# Nanobody variants against PqqA binding protein

Target, PqqA binding protein from Pseudomonadota: MGEPRRVAFDHSVPLSIAKYFRFQWEPAQNCHVLLYPEGMVKLPGSAGEIMKRVDGTKSLDSIVEALQSAFPEAPDLRADVVDFLEVAHGNGWIRPANAQ

Starting nanobody (numbered sequentially, as is the target): ELQLVESGGGLVQAGGSLTVSCAASGFNIFFLTMGWSRQAPGKERELVAYIIFGEITKYEDTVKGRFTISRDNAKNTLYLQMNSLKPEDTAMYYCARLRLRTGREVYWGQGTQVTVSG

Structure prediction before any mutation:
Amino acid sequence: MGEPRRVAFDHSVPLSIAKYFRFQWEPAQNCHVLLYPEGMVKLPGSAGEIMKRVDGTKSLDSIVEALQSAFPEAPDLRADVVDFLEVAHGNGWIRPANAQ
Amino acid sequence: ELQLVESGGGLVQAGGSLTVSCAASGFNIFFLTMGWSRQAPGKERELVAYIIFGEITKYEDTVKGRFTISRDNAKNTLYLQMNSLKPEDTAMYYCARLRLRTGREVYWGQGTQVTVSG
């Protein structure tokens, strides 16, 4: 099976949305989106919840903590958040603080 | 208690369509990496499709364009819509929570049989 492109990063450094994208709620799509010159990426539901917390101040560890606090009945989410954010990093949607 | 229960399997003619469902209880699948695997008689179990946190989907090459994985948060249910079915798609289909890094199924249901004739 084809795997999504995943790029690891230091889980302790703050994450931000890459400058190429504009993150916003899109009423027409009823979800958050990443806008870029050639189109958009839809971030429905759980994707929007993660990306709202990618604000330049929170590491992956802090994002997991915030999500577990906001959704206390969810199972242990750490591995799932790692999977998503490594894919997001591989797509160039996010930028760890130490990256150029 | 965590449970995944597949349903909707059956007999369908080649070229037909079928949707299988996976009802989850005891936990919320919306935030998880979930997938569908299948096992045909005499063959190894194979991952067919998965959906990760953020609704990113991936498919095994032989099902791309024919199968669609999705989930319904209100029903806590995972789906696999199968179109243009072929006899080669005959298998037991399993819903699973996955570790994407290793491809390992963390837990899975009992499966639902899909049989494609003709």
């Amino acid at each position: 099976m084809g795997e999504p492109r995943r790029v690891a990063f230091d889980h302790s450094v703050p994450l931000s949305i890459a400058k190429y994208f504009r993150f916003q709620w899109e009423p027409a799509q009823n979800c958050h989106v990443l806008l870029y010159p050639e189109g958009m990426v839809k971030l429905p539901g759980s994707a929007g919840e993660i990306m709202k917390r990618v604000d330049g101040t929170k590491s992956l560890d802090s994002i997991v903590e915030a999500l577990q606090s906001a959704f206390p009945e969810a199972p242990d989410l750490r591995a799932d958040v790692v999977d998503f954010l490594e894919v997001a990093h591989g797509n160039g949607w996010i930028r760890p603080a130490n990256a150029q | 208690e965590l449970q995944l229960v597949e349903s909707g399997g059956g007999l369908v003619q080649a070229g037909g369509s079928l949707t299988v469902s996976c009802a989850a209880s005891g936990f919320n699948i919306f935030f998880l990496t979930m997938g569908w695997s299948r096992q045909a008689p005499g063959k190894e179990r194979e991952l067919v499709a998965y959906i990760i946190f953020g609704e990113i989907t991936k498919y095994e090459d032989t099902v791309k364009g024919r199968f669609t994985i999705s989930r319904d948060n209100a029903k806590n249910t995972l789906y696999l819509q199968m179109n243009s079915l072929k006899p080669e798609d005959t298998a037991m289909y399993y819903c699973a929570r996955l570790r994407l890094r290793t491809g390992r199924e963390v837990y899975w249901g009992q499966g639902t049989q899909v049989t494609v004739s003709g």

All structures and binding effects here are predicted rather than measured, and may be mistaken.

## 1. F31I

In the F31I variant, predicted recognition of the target is poorer than for the starting design, our current lead. The binder's Phe31, in CDR1, rests against target Ser46, Phe71 and Leu77. Isoleucine is also hydrophobic but may not fill the space a ring does. This is only an inference, since the variant has no reliable pose.

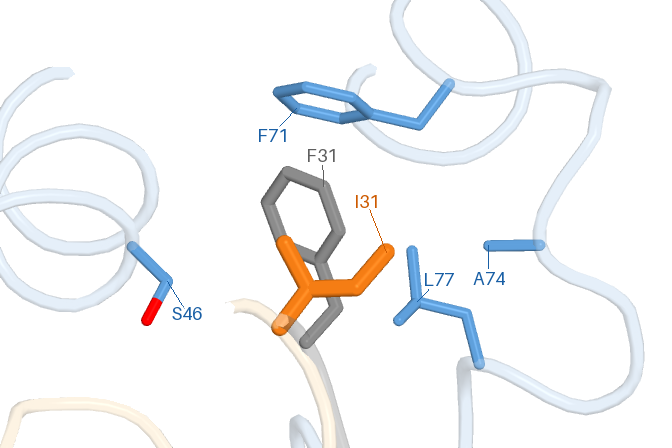
F31I, with the old side chain in gray, the new one in orange and target Ser46, Phe71 and Leu77 in blue. Each close-up shows one of several predicted models, with close polar atoms joined by dashes; the discussion ignores those that don't recur across predictions.

## 2. F30V

The thing to know about F30V is that it is predicted to weaken the interaction. Phe30, also in CDR1, lies against target Gly45 and Ser46, and its backbone hydrogen-bonds to Ser46. The variant's placement is uncertain, but valine probably covers too little of this surface.

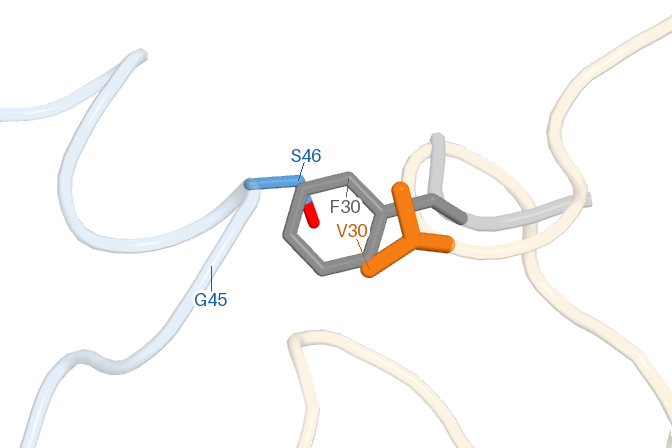
F30V beside target Gly45 and Ser46.

## 3. F31G+L100I

With F31G+L100I, computed binding comes out weaker than for the current lead. Glycine removes the Phe31 ring, while isoleucine reshapes the CDR3 side chain that meets target Arg6 and Asp83. Losing the ring is a plausible cause, given variant 1, but no dependable complex emerges and the two effects cannot be separated.

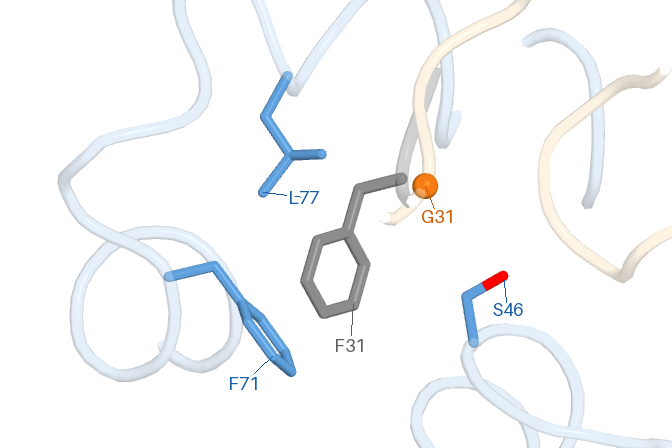
F31G with target Ser46, Phe71 and Leu77.

## 4. T33I+F53Y+G54M

In the T33I+F53Y+G54M variant, modelled recognition is poorer. In the current lead, the binder's Thr33 backbone bonds to target Asp80. In CDR2, Phe53 contacts target Phe84, and Gly54 grazes target Pro44, Ser46 and Ala47. All three mutations add bulk, so crowding is possible, though there is no trustworthy pose to show it.

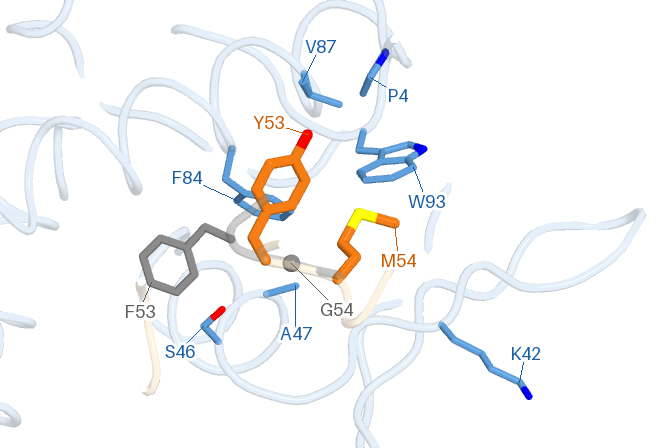
F53Y and G54M among target Ser46, Ala47, Phe84, Val87 and Trp93.

## 5. R99I

R99I is expected to weaken the interaction with the target. Arg99, in CDR3, leans on target Ala79, in a helix rich in acidic residues. A branched side chain with no polar group may suit those surroundings poorly, although the new contacts cannot be established.

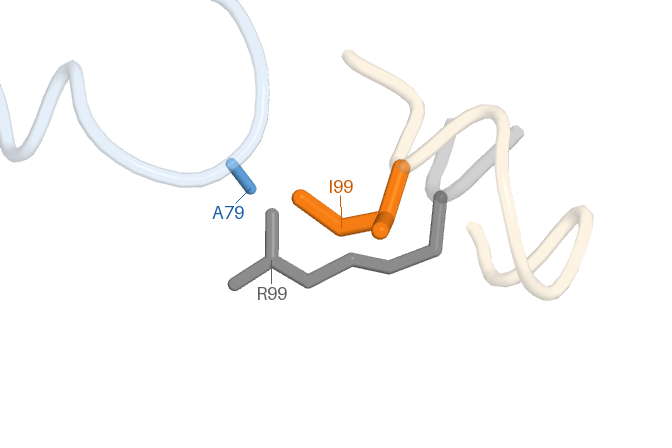
R99I next to target Ala79.

## 6. F53T+L100R

With F53T+L100R, predicted binding comes out weaker, so the starting design is still the current lead. Threonine removes the ring that meets target Phe84, and arginine puts a positive charge where Leu100 touches target Arg6 and Asp83. Either could matter, and the variant's position is too uncertain to decide.

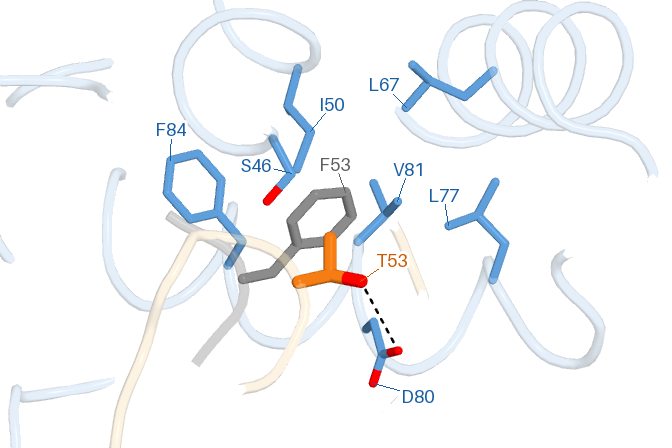
F53T with target Ser46, Ile50, Asp80 and Phe84.

## 7. K58F

In the K58F variant, predicted recognition is better, and it becomes the current lead. Lys58, in CDR2, touches target Met1 and Pro4. Phenylalanine keeps both and adds target Gly2 and Glu3, while the binder's Glu60 also reaches Met1. A flat ring seems to give the target's N-terminus a broader resting surface than flexible lysine does.

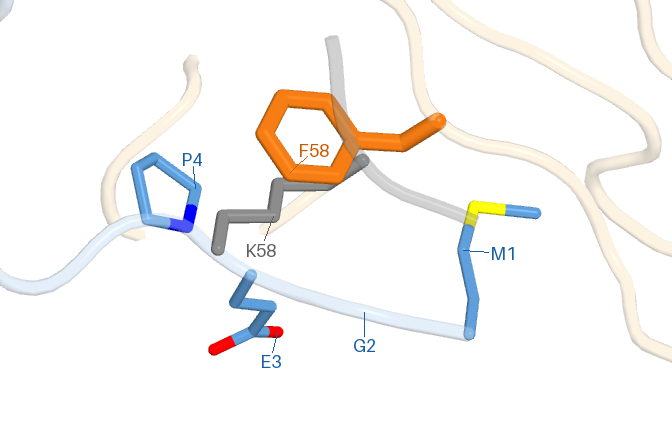
K58F along target Met1, Gly2, Glu3 and Pro4.

## 8. N28S+L32D

The point about N28S+L32D is that it greatly weakens the modelled interaction. In CDR1, Asn28 touches target Glu73 and shares a backbone hydrogen bond with it, while Leu32 sits on target Pro75. No clear binding mode remains. Aspartate is the likelier cause, as it replaces a hydrophobic contact with a negative charge near target Asp80.

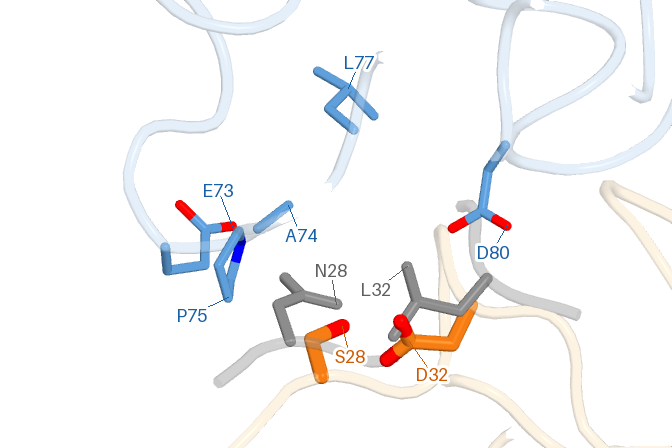
N28S and L32D near target Glu73, Pro75 and Asp80.

## 9. N28S+M34L+R101N

With N28S+M34L+R101N, computed binding comes out far stronger, and all three mutations join K58F in the current lead. Ser28 preserves the contacts with target Glu73, and CDR1 position 34 has no lasting target contact before or after. In CDR3, Asn101 stays against target Arg6 but loses the backbone hydrogen bond to it. The binder's Arg99 gains a salt bridge to target Asp83, and its Thr33 loses the bond to Asp80.

Relief of repulsion between two arginines is an attractive explanation, but no variant isolates R101N.

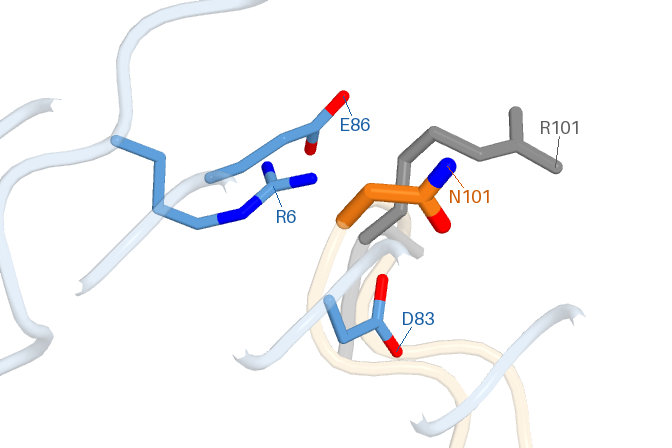
R101N with target Arg6, Asp83 and Glu86.

## 10. F30N

In the F30N variant, predicted recognition is much poorer. Phe30 now covers target Gly45, Ser46, Glu49 and Phe71, whereas asparagine keeps only the backbone bond to Ser46. Among other shifts, the binder's Ser28 lets go of target Glu73. Together with F30V, this suggests that the large ring matters here.

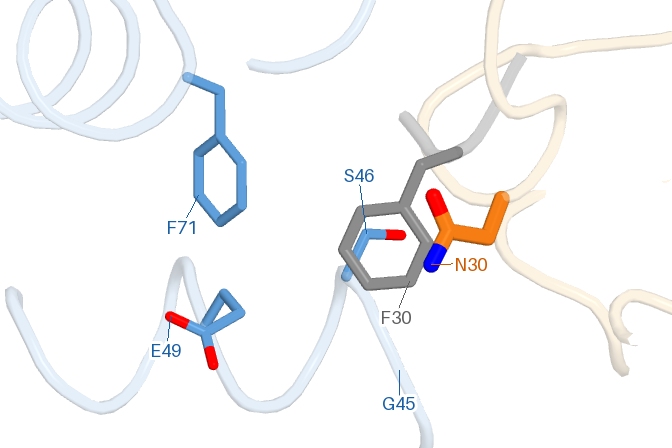
F30N with target Gly45, Ser46, Glu49 and Phe71.

## 11. E55M+Y59V+R97N

E55M+Y59V+R97N is predicted to weaken the interaction sharply. In CDR2, Met55 extends a contact with target Pro44 to Leu43, Ala47 and Trp93, and position 59 gives up a marginal touch on target Met1. In CDR3, Arg97 forms a salt bridge with target Asp80 and bonds to the backbone of target Asp76, whereas Asn97 only brushes Asp80.

The loss of that anchor probably outweighs the added packing, even though the binder's Arg99 now pairs with Asp80. The other mutations could share the blame.

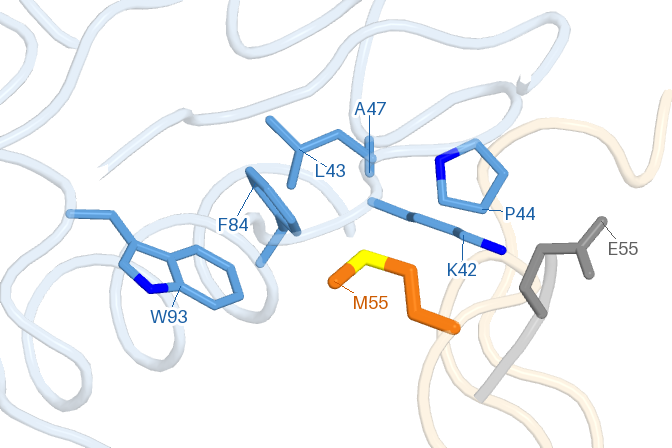
E55M among target Leu43, Pro44, Ala47 and Trp93.

## 12. L32V+R99H

With L32V+R99H, modelled binding comes out far weaker than for the current lead. Val32 keeps target Pro75 and adds Asp80, while His99 keeps target Ala79 but loses the salt bridge to Asp83. The binder's Tyr50 and Phe58 also lose contacts at the target's N-terminus, while new ones form elsewhere. The missing bridge may contribute, but these mixed changes do not readily explain so large a drop.

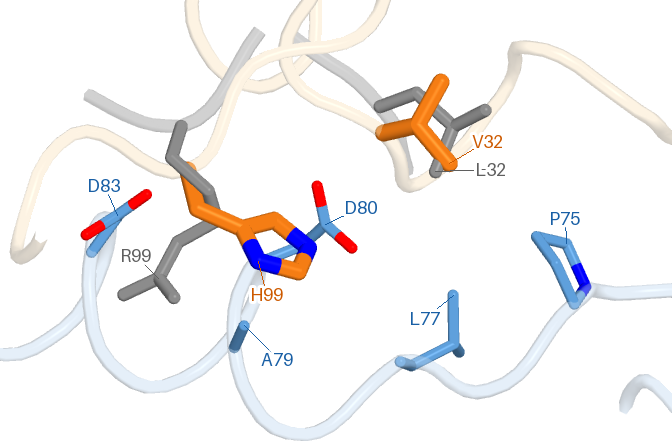
L32V and R99H with target Pro75, Ala79, Asp80 and Asp83.

## 13. F53G+G54N

In the F53G+G54N variant, computed recognition is better, and both mutations enter the current lead. Position 53 gives up target Phe84 and Val87, while Asn54 settles against target Pro44. The binder's Leu32 now touches target Asp80, and its Thr33 hydrogen-bonds to Asp80 and Asp83, although its Leu47 and Tyr50 lose contacts at the target's N-terminus. Perhaps the reshaped CDR2 lets CDR1 sit closer to the acidic helix.

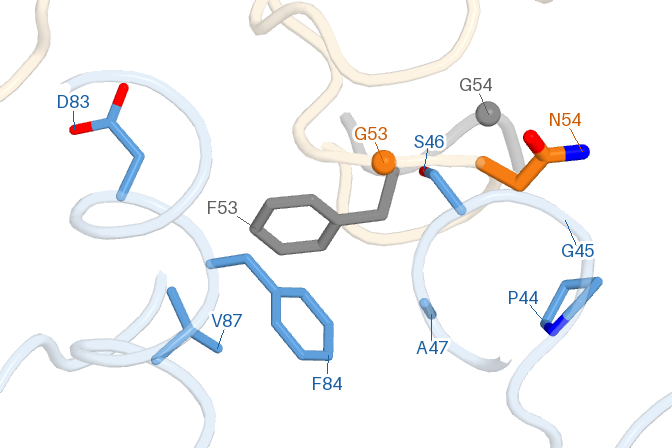
F53G and G54N with target Pro44, Ser46, Phe84 and Val87.

## 14. R99Y

The thing to know about R99Y is that it strengthens the predicted interaction, so it is carried forward. In the current lead, Arg99 touches target Ala79 but no longer pairs with Asp83. Tyrosine keeps the Ala79 contact, and the binder's Leu100 loses a backbone bond to Asp83, so the contacts do not explain the gain. A large ring with a polar tip may simply suit this helix better than isoleucine or histidine, though those appear in different backgrounds.

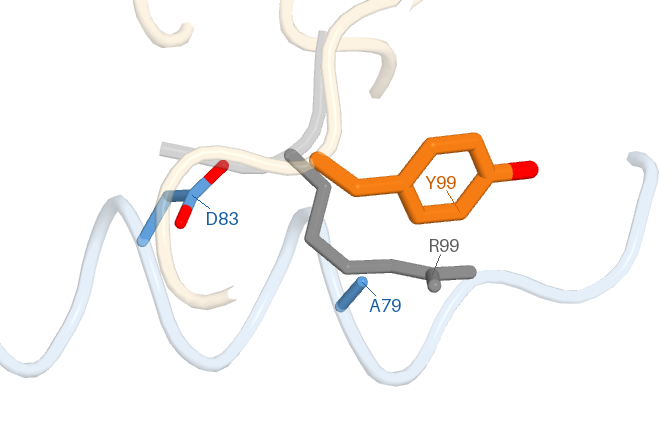
R99Y beside target Ala79 and Asp83.

## 15. Y50R

With Y50R, predicted binding comes out much weaker than for the current lead. Tyr50, in CDR2, hydrogen-bonds to target Glu3 and lies against Pro4. Arginine could in principle pair with the glutamate, yet the variant cannot be placed reliably. The ring's fit against proline may matter more than charge.

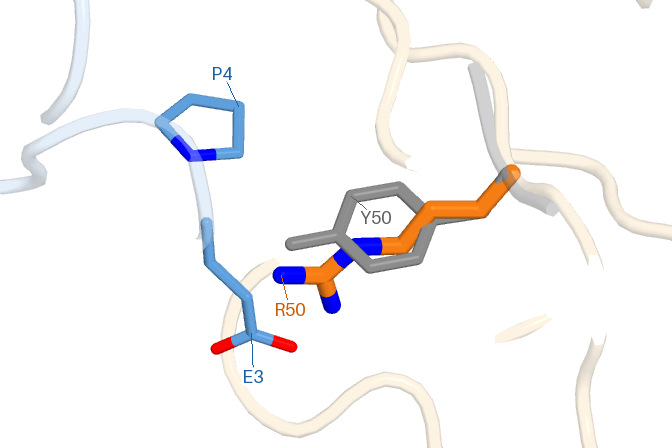
Y50R laid onto the earlier design's pose, with target Glu3 and Pro4.

## 16. F31Q+T33R

In the F31Q+T33R variant, modelled recognition is far poorer, and the current lead stands. Phe31 is now nestled among target Ser46, Glu49, Ile50, Leu67, Phe71 and Leu77, while Thr33 bonds to target Asp80 and Asp83. Glutamine would put a polar group in a largely hydrophobic pocket, and arginine may be too long for threonine's place. Without a credible pose, neither idea can be checked.

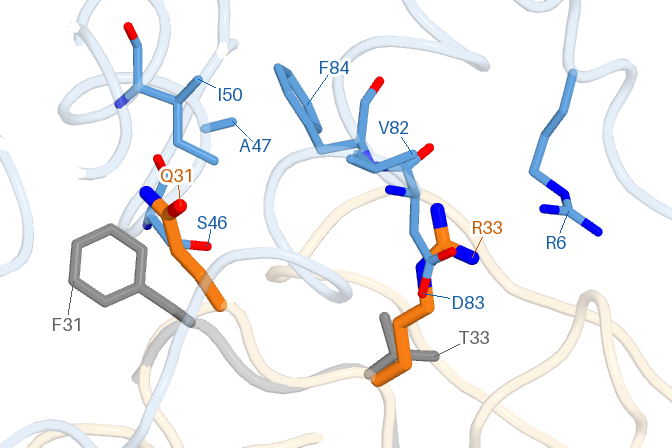
F31Q and T33R laid onto the earlier design's pose, with target Ser46, Ile50, Asp83 and Phe84.

## What the predictions favor

The best design is variant 14, which carries N28S+M34L+F53G+G54N+K58F+R99Y+R101N and is predicted to bind far better than the start.

Its sequence: ELQLVESGGGLVQAGGSLTVSCAASGFSIFFLTLGWSRQAPGKERELVAYIIGNEITFYEDTVKGRFTISRDNAKNTLYLQMNSLKPEDTAMYYCARLYLNTGREVYWGQGTQVTVSG

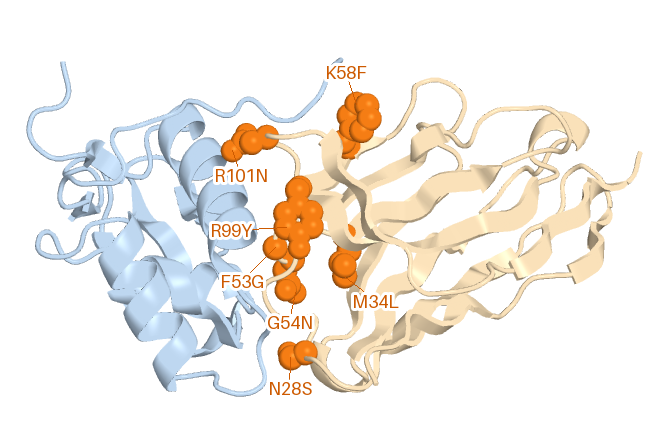
The final complex, with the target in pale blue, the binder in pale orange and side chains that differ from the start as orange spheres.

The predictions favor aromatic binder residues at two sites. In CDR1, Phe30 and Phe31 cover the surface around target Ser46 and Phe71, with hydrophobic Leu32 nearby on target Pro75. In CDR2, Tyr50 and Phe58 hold the target's N-terminus.

Along the target's acidic helix, they favor a binder with Arg97 paired to Asp80, a small polar Thr33 bonding to Asp80 and Asp83, and Tyr99 over Ala79. Uncharged Leu100 and Asn101 suit target Arg6, and the Gly53 and Asn54 pair suits the region by target Pro44. Of all these binder positions, only 30, 31, 50, 58 and 99 are tested singly, so the other preferences are less certain.

The predictions argue against replacing the rings at 30, 31 and 50 with smaller or more polar side chains and, more tentatively, against putting an acid at 32, enlarging 33 or trading the Arg97 salt bridge for extra packing elsewhere.